# Designing a nanobody against a Selenomonas PAS domain-containing protein

Our target was a PAS domain-containing protein from Selenomonas sp.

Target sequence: MHQADGRILYANDALVTLFGCKTAEAFRTFSKGKASTLIHPDDKARVKAALAAQSSAKDTTATTRCRIVTQDGTTKHVCIITRQVPDEERGVVSYSVIVEEENMA

Starting nanobody, numbered sequentially along the chain: QVQLQESGGGLVQAGGSLRLSCAASGSVSSFDFLGWYRQAPGKLRELVAAIYGNGSTMYADSVKGRFTISRDNAKNTVYLQMNSLKAEDTAVYYCNAILIGRYRPYKYWGQGTQVTVSS

Backbone model:
């Protein structure tokens, strides 16, 4: 998944399927084009803070464990691995991979 | 290009041990994710153990206390030490690596190695 300023720029088929969506259009409707929609409400502030702390211009990745909520309301436990890259048009673009971990919290 | 090669699988009796190795060729050791997945016939592939770029580890509940993931950066190799093996551990085990590049992630998979645990 690619995002800038909280807006989803790109999501591949694996991400769409992870959220229980059958099509990229269904995923766009579900997410409303916002990465924050994907995160469990109780984890949103913590995940946002982790991304903000990462923005200190190091060429490294960060990992954040959190919960996501699928289209049908199912909660899944994941690890999000994010690299933030400067971009001339958008300022900063975040490149994220979501690894589904075992579903027992 | 990076290629991953698993080894160390085989037939072992319940209660026994095996160590799987996954050697990476042609690349640096700075992966953001190194994991072992397994897949038994008729079942979905599942993540068994992982080590992330920050050094944190994850283990599936079914293997906690029995399996240990480790890596040797000098040899460009990741290991899965499997102790106290059970029949339900029988599966093909796959090594997976992820490197998040500047503009896209790169994902690499090995060919798999069979582990069979007999009673």
């Amino acid at each position: 998944m690619h995002q800038a300023d909280g807006r989803i720029l790109y999501a591949n088929d694996a991400l769409v399927t992870l959220f229980g969506c059958k099509t990229a259009e269904a995923f766009r409707t579900f997410s409303k084009g916002k990465a924050s929609t994907l995160i469990h409400p109780d984890d949103k502030a913590r995940v946002k803070a982790a991304l903000a702390a990462q923005s200190s211009a190091k060429d490294t990745t960060a990992t954040t464990r959190c919960r996501i909520v699928t289209q049908d309301g199912t909660t899944k436990h994941v690890c999000i691995i994010t690299r933030q890259v400067p971009d001339e048009e958008r300022g900063v673009v975040s490149y994220s991979v979501i690894v589904e971990e075992e579903n027992m919290a | 290009q990076v290629q991953l090669q698993e080894s160390g699988g085989g037939l072992v009796q319940a209660g026994g041990s095996l160590r799987l190795s996954c050697a990476a060729s042609g690349s640096v050791s700075s992966f953001d994710f190194l994991g072992w997945y397994r897949q038994a016939p008729g079942k979905l592939r599942e993540l068994v153990a992982a080590i992330y770029g920050n050094g944190s580890t994850m283990y599936a509940d079914s293997v906690k206390g029995r399996f240990t993931i480790s890596r040797d950066n000098a040899k460009n190799t990741v290991y899965l030490q499997m102790n106290s093996l059970k029949a339900e551990d029988t599966a093909v085990y796959y090594c997976n690596a992820i490197l998040i590049g500047r503009y896209r992630p790169y994902k690499y998979w090995g060919q798999g190695t069979q582990v069979t645990v007999s009673s």

Every structure and binding outcome here was computed, and none was measured.

## CDR2 and CDR3 against the target's strands

The first trial assessed glycine in place of the binder's Ser56, and the variant was predicted to underperform the starting sequence, our working design. This CDR2 serine had only grazed target Arg65. Glycine made no lasting contact, and neighbouring Thr57 lost its backbone hydrogen bond to that arginine, perhaps because the loop became more flexible.

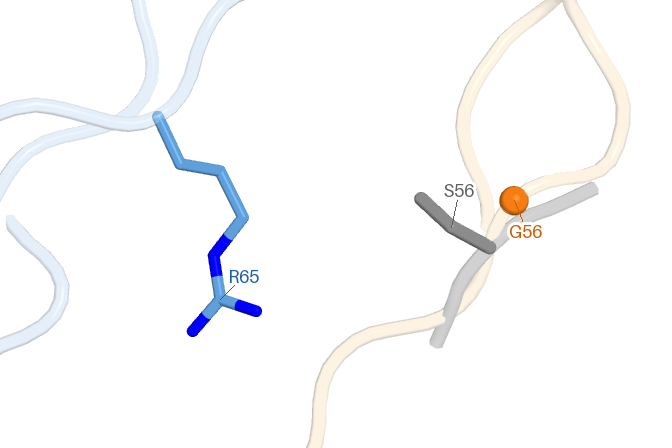
Glycine (orange) in place of Ser56 (gray), with target Arg65 (blue). These views use one predicted model apiece and draw its polar contacts as dashes; the text goes by what most predictions agree on, which may be fewer bonds.

Relative to the working design, isoleucine in place of Tyr52 in CDR2 weakened the predicted association. The tyrosine had rested against target Thr63, Cys79 and Ile81 while hydrogen bonding to Glu101. Isoleucine reached only Ala62 and Thr63, and the binder shifted. Hydrophobicity alone apparently could not replace the long ring and its hydroxyl.

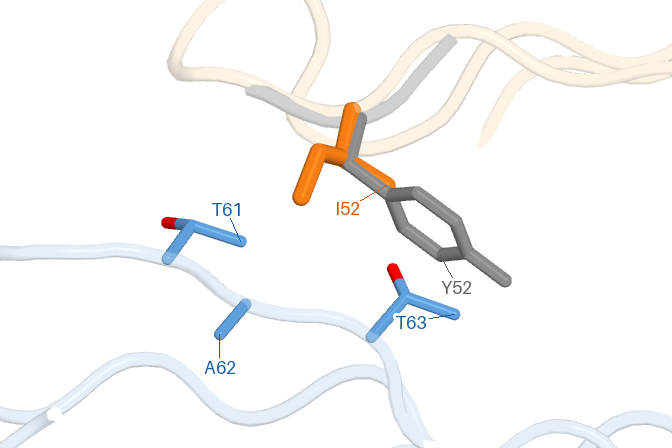
Isoleucine in place of Tyr52, with the old binder laid onto the new pose beside target Thr61, Ala62 and Thr63.

With tyrosine in place of Ile100 in CDR3, modelled recognition was far poorer than in the working design. Isoleucine had nestled among target Ile81, Arg83 and Val97, with a backbone hydrogen bond to Arg83. The variant could not be placed reliably, so we could only infer that the ring was too bulky.

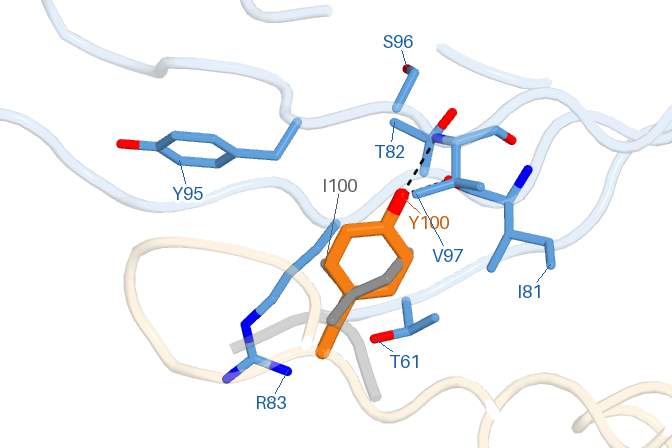
Tyrosine in place of Ile100, with target residues including Ile81, Arg83 and Val97.

Next came glutamine in place of the binder's Tyr103, with no net effect on predicted binding. Both side chains merely brushed target His2 and Tyr95, suggesting that this CDR3 ring contributed little. We kept the tyrosine.

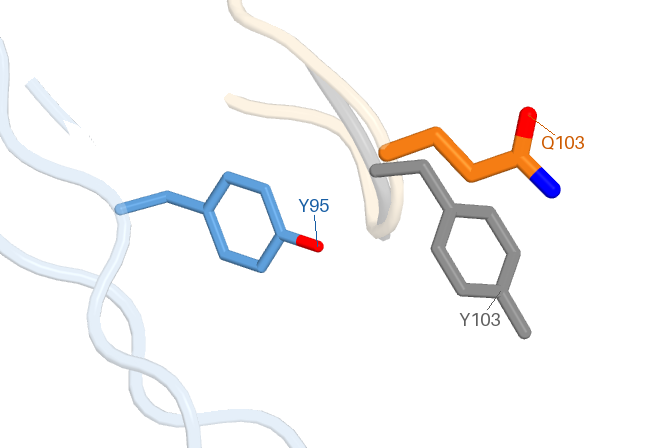
Glutamine in place of Tyr103, with target Tyr95.

When the binder carried lysine in place of Tyr52, it was predicted to be a far looser partner than the working design. No dependable bound arrangement emerged. Lysine might in principle have paired with target Glu101, but its flexible chain was probably a poor substitute for the ring across Thr63, Cys79 and Ile81.

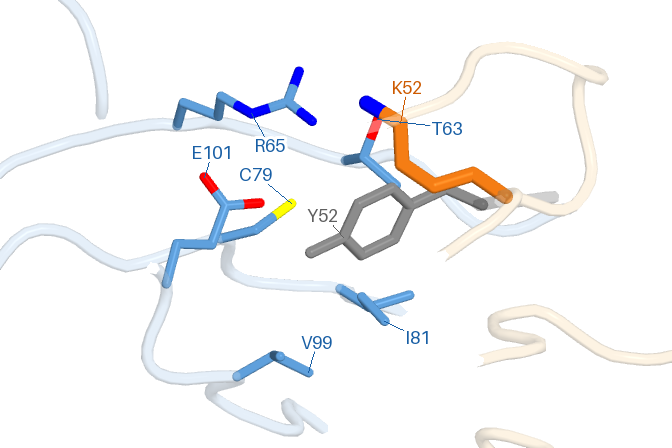
Lysine in place of Tyr52, laid onto the earlier pose, with target residues including Thr63, Cys79, Ile81 and Glu101.

The variant with glutamine in place of Thr57, set against the working design, was computed to be an equivalent binder and was not retained. This CDR2 position held target Arg65 through a backbone hydrogen bond, which survived the change of side chain.

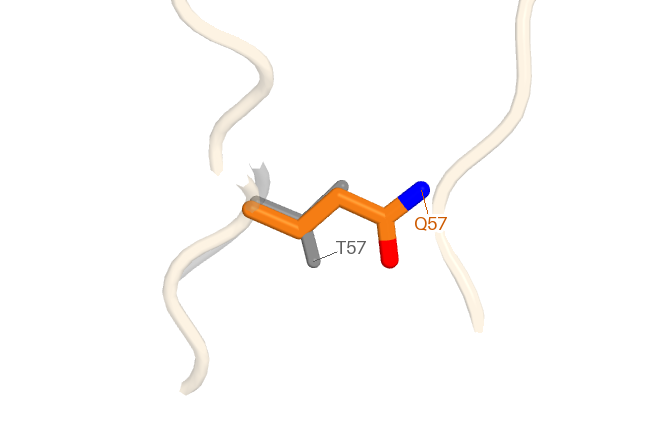
Glutamine in place of Thr57, with no target residue near enough to draw.

## CDR3 around target Arg83

We then assessed leucine in place of the binder's Ile100, and it was predicted to outperform the working design. Leucine kept the contacts with target Ile81, Arg83 and Val97 and added Thr82 and Tyr95. Along the loop, Gly101 and Arg104 gained backbone hydrogen bonds to target Tyr95, and Pro105 settled against it, although binder Asp32 lost its packing with target Thr61.

Moving the side chain's branch one carbon outward seemed to seat the whole loop better. This became the working design.

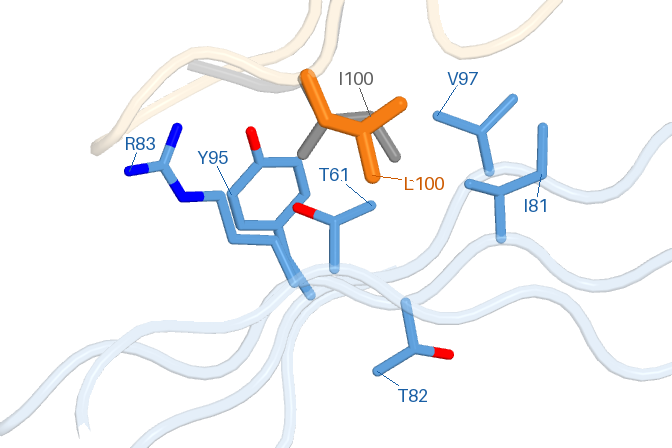
Leucine in place of Ile100, with target residues including Ile81, Thr82, Arg83, Tyr95 and Val97.

Relative to that design, aspartate in place of the binder's Arg102 greatly weakened the predicted association. Arginine had formed a salt bridge with target Asp59 and touched Val85, despite lying near the positive Arg83. The variant gave no trustworthy complex, but repulsion between the new carboxylate and Asp59 offered a plausible explanation.

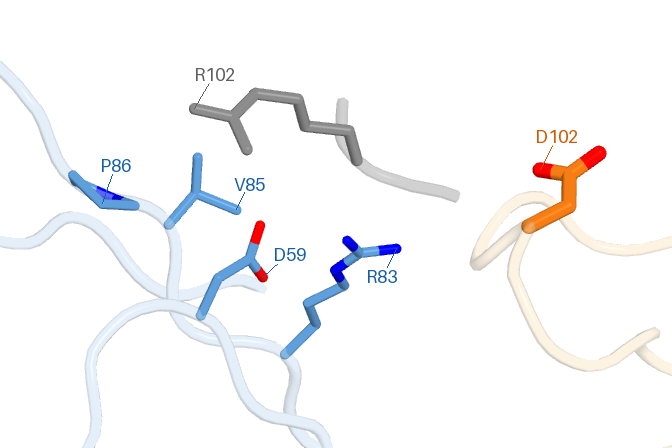
Aspartate in place of Arg102, laid onto the earlier pose, with target Asp59, Arg83, Val85 and Pro86.

## CDR2 around target Arg65 and Glu101

With arginine in place of the binder's Tyr52, computed recognition was poorer than in the working design. Arginine preserved the contacts that tyrosine now made with target Thr63, Arg65 and Cys79, but lost Ile81 and the hydrogen bond to Glu101. It also brought positive charge close to Arg65, which may have added to the cost.

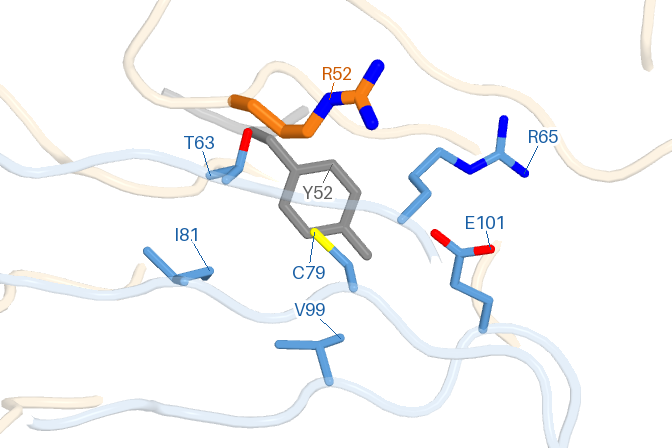
Arginine in place of Tyr52, with target residues including Arg65, Ile81 and Glu101.

The next mutation put asparagine in place of Tyr52, and predicted binding was impaired. This short amide hydrogen bonded to target Thr63 but reached none of the ring's other partners. The binder shifted, and its Leu100 and Gly101 lost their hold on target Tyr95. New contacts from binder Asp32 to target Thr61 and Arg83 apparently did not compensate.

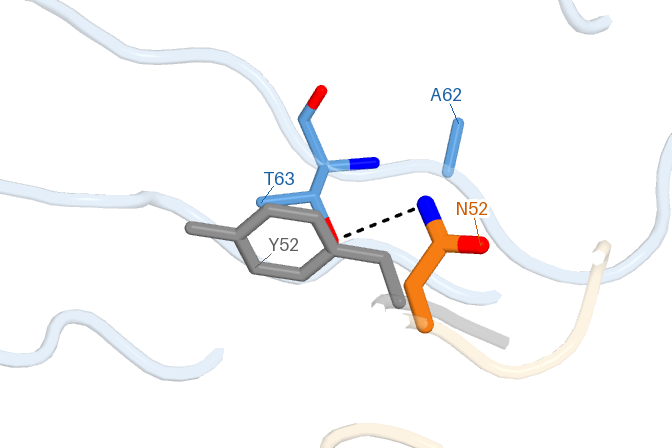
Asparagine in place of Tyr52, with the old binder laid onto the new pose beside target Ala62 and Thr63.

Given arginine in place of Met58, the binder became a tighter predicted partner than the working design. Methionine had simply leaned on target Glu101, whereas arginine formed a salt bridge with it and lay against Arg65 and Ala105. Binder Asn54 and Ser56 gained hydrogen bonds to target Thr63 and Arg65, respectively, and framework Leu47 met target Met104.

These gains seemed to outweigh having two arginines close together. We carried Arg58 forward alongside Leu100.

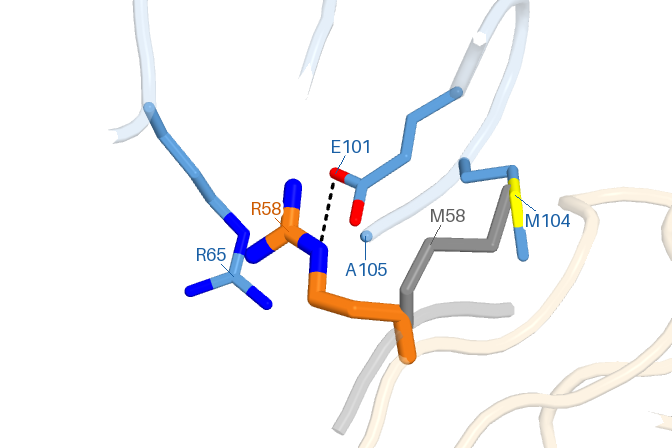
Arginine in place of Met58, with target Arg65, Glu101, Met104 and Ala105.

## The loops near the target's termini

The variant with arginine in place of Tyr103, set against this updated working design, was an equivalent binder in the prediction and was set aside. The position still only skimmed target His2 and Tyr95. Binder Arg102 lost its salt bridge to target Asp59, a hint that this pairing was dispensable.

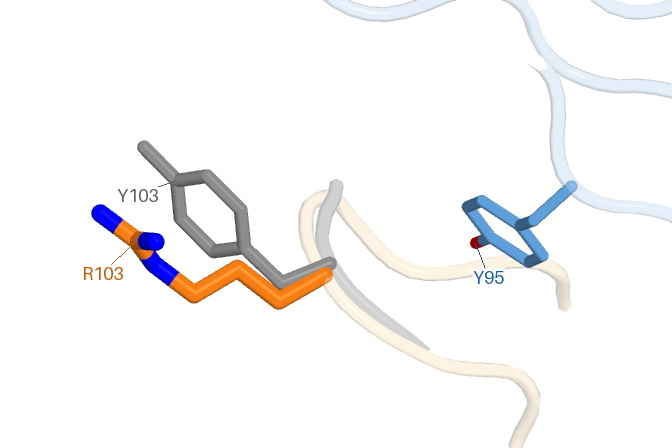
Arginine in place of Tyr103, with target Tyr95.

We assessed aspartate in place of the binder's Arg58, and it was predicted to fall far below the working design. There was no convincing bound structure to inspect. The mutation removed target Glu101's salt bridge partner and presumably left two negative charges facing each other.

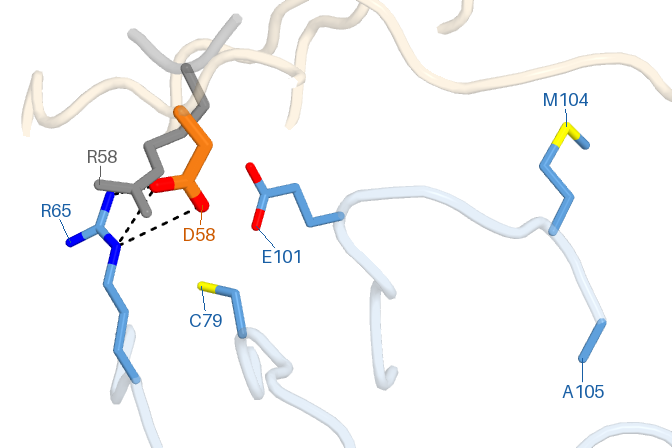
Aspartate in place of Arg58, with target residues including Arg65, Glu101 and Ala105.

Relative to the working design, histidine in place of Tyr59 in CDR2 left the modelled association about the same, so tyrosine stayed. Either residue joined target Ala105 through a hydrogen bond between the two backbones, which involved neither ring.

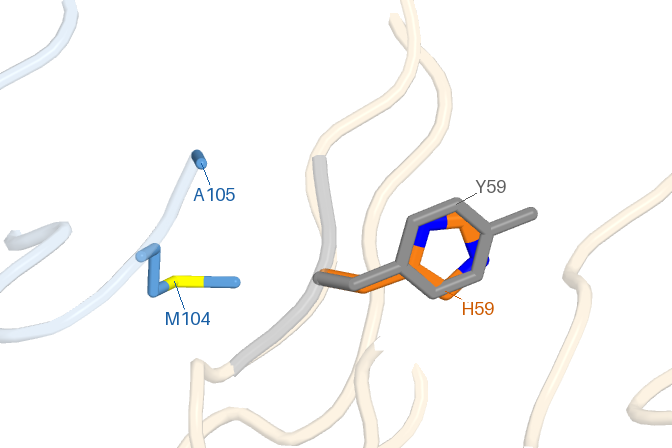
Histidine in place of Tyr59, with target Met104 and Ala105.

## The tip of CDR3

With glutamine in place of the binder's Arg102, predicted recognition matched that of the working design. Glutamine gave up the salt bridge to target Asp59 and made only glancing contact with Arg83, Val85 and Tyr95. Arginine stayed, but the earlier aspartate result now looked more like a penalty for negative charge than a need for positive charge.

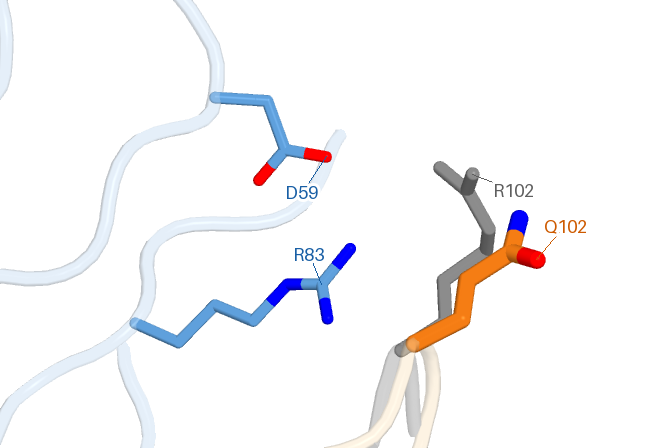
Glutamine in place of Arg102, with target Asp59 and Arg83.

The binder next received threonine in place of Tyr103, with no net effect on computed binding. Faint contacts with target His2 and Tyr95 gave way to a backbone hydrogen bond to His2. That bond apparently added little, and the mutation was not kept.

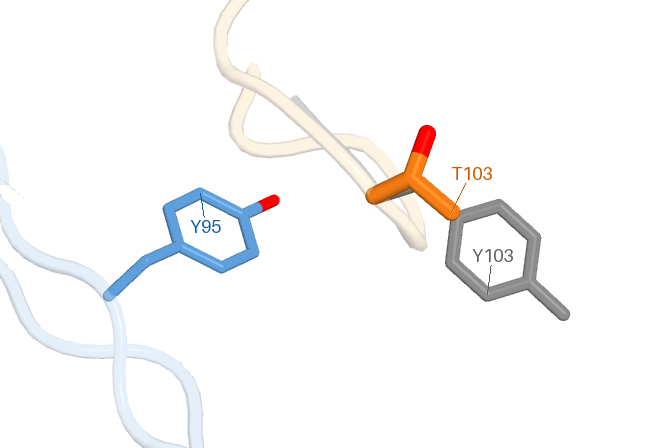
Threonine in place of Tyr103, with target Tyr95.

## Along the target from Val99 to Ala105

With isoleucine in place of Phe33 in CDR1, the binder was expected to be a far looser partner than the working design. Phenylalanine had pressed against target Val99, and the variant had no reliable placement. That contact alone did not explain so large an effect, though the ring may also have supported the binder's loops.

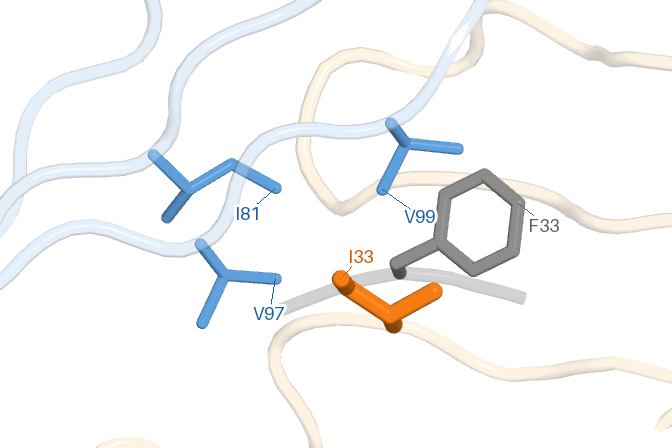
Isoleucine in place of Phe33, with target Ile81, Val97 and Val99.

The variant with lysine in place of Tyr59, set against the working design, was predicted to bind equivalently and was not adopted. The main-chain hydrogen bond to target Ala105 persisted, although binder Lys64 lost contact with that alanine. Again, the backbone seemed to be what mattered here.

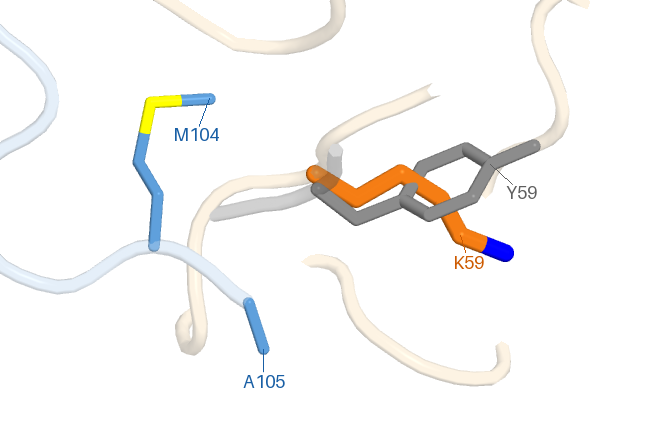
Lysine in place of Tyr59, with target Met104 and Ala105.

## The whole interface

The best design carried leucine in place of Ile100 and arginine in place of Met58. It was predicted to bind far better than the starting nanobody, with moderate confidence in the modelled interface.

Final sequence: QVQLQESGGGLVQAGGSLRLSCAASGSVSSFDFLGWYRQAPGKLRELVAAIYGNGSTRYADSVKGRFTISRDNAKNTVYLQMNSLKAEDTAVYYCNAILLGRYRPYKYWGQGTQVTVSS

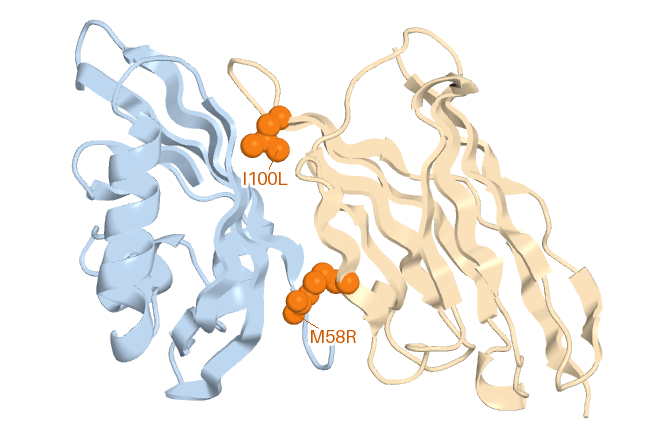
The final complex, with the target pale blue, the binder pale orange and the side chains that differ from the start as orange spheres.

So what did this target want from a binder? The predictions favored leucine at binder position 100, fitted among target Ile81, Thr82, Arg83, Tyr95 and Val97, with the CDR3 backbone bonded to Arg83 and Tyr95. In CDR2, they favored tyrosine at 52, spanning target Thr63, Cys79 and Ile81 and hydrogen bonding to Glu101, and a long, positive arginine at 58 to pair with that same glutamate. In CDR1, they preferred an aromatic phenylalanine at 33, against target Val99.

They tolerated the mutations tried at binder positions 57, 59 and 103, where contacts were faint or ran through the backbone, as well as neutral glutamine at 102. What they advised against was aspartate at 58 or 102 near the target's acidic residues, bulky tyrosine at 100, glycine at 56, and trading the rings at 33 or 52 for the nonaromatic side chains tried there.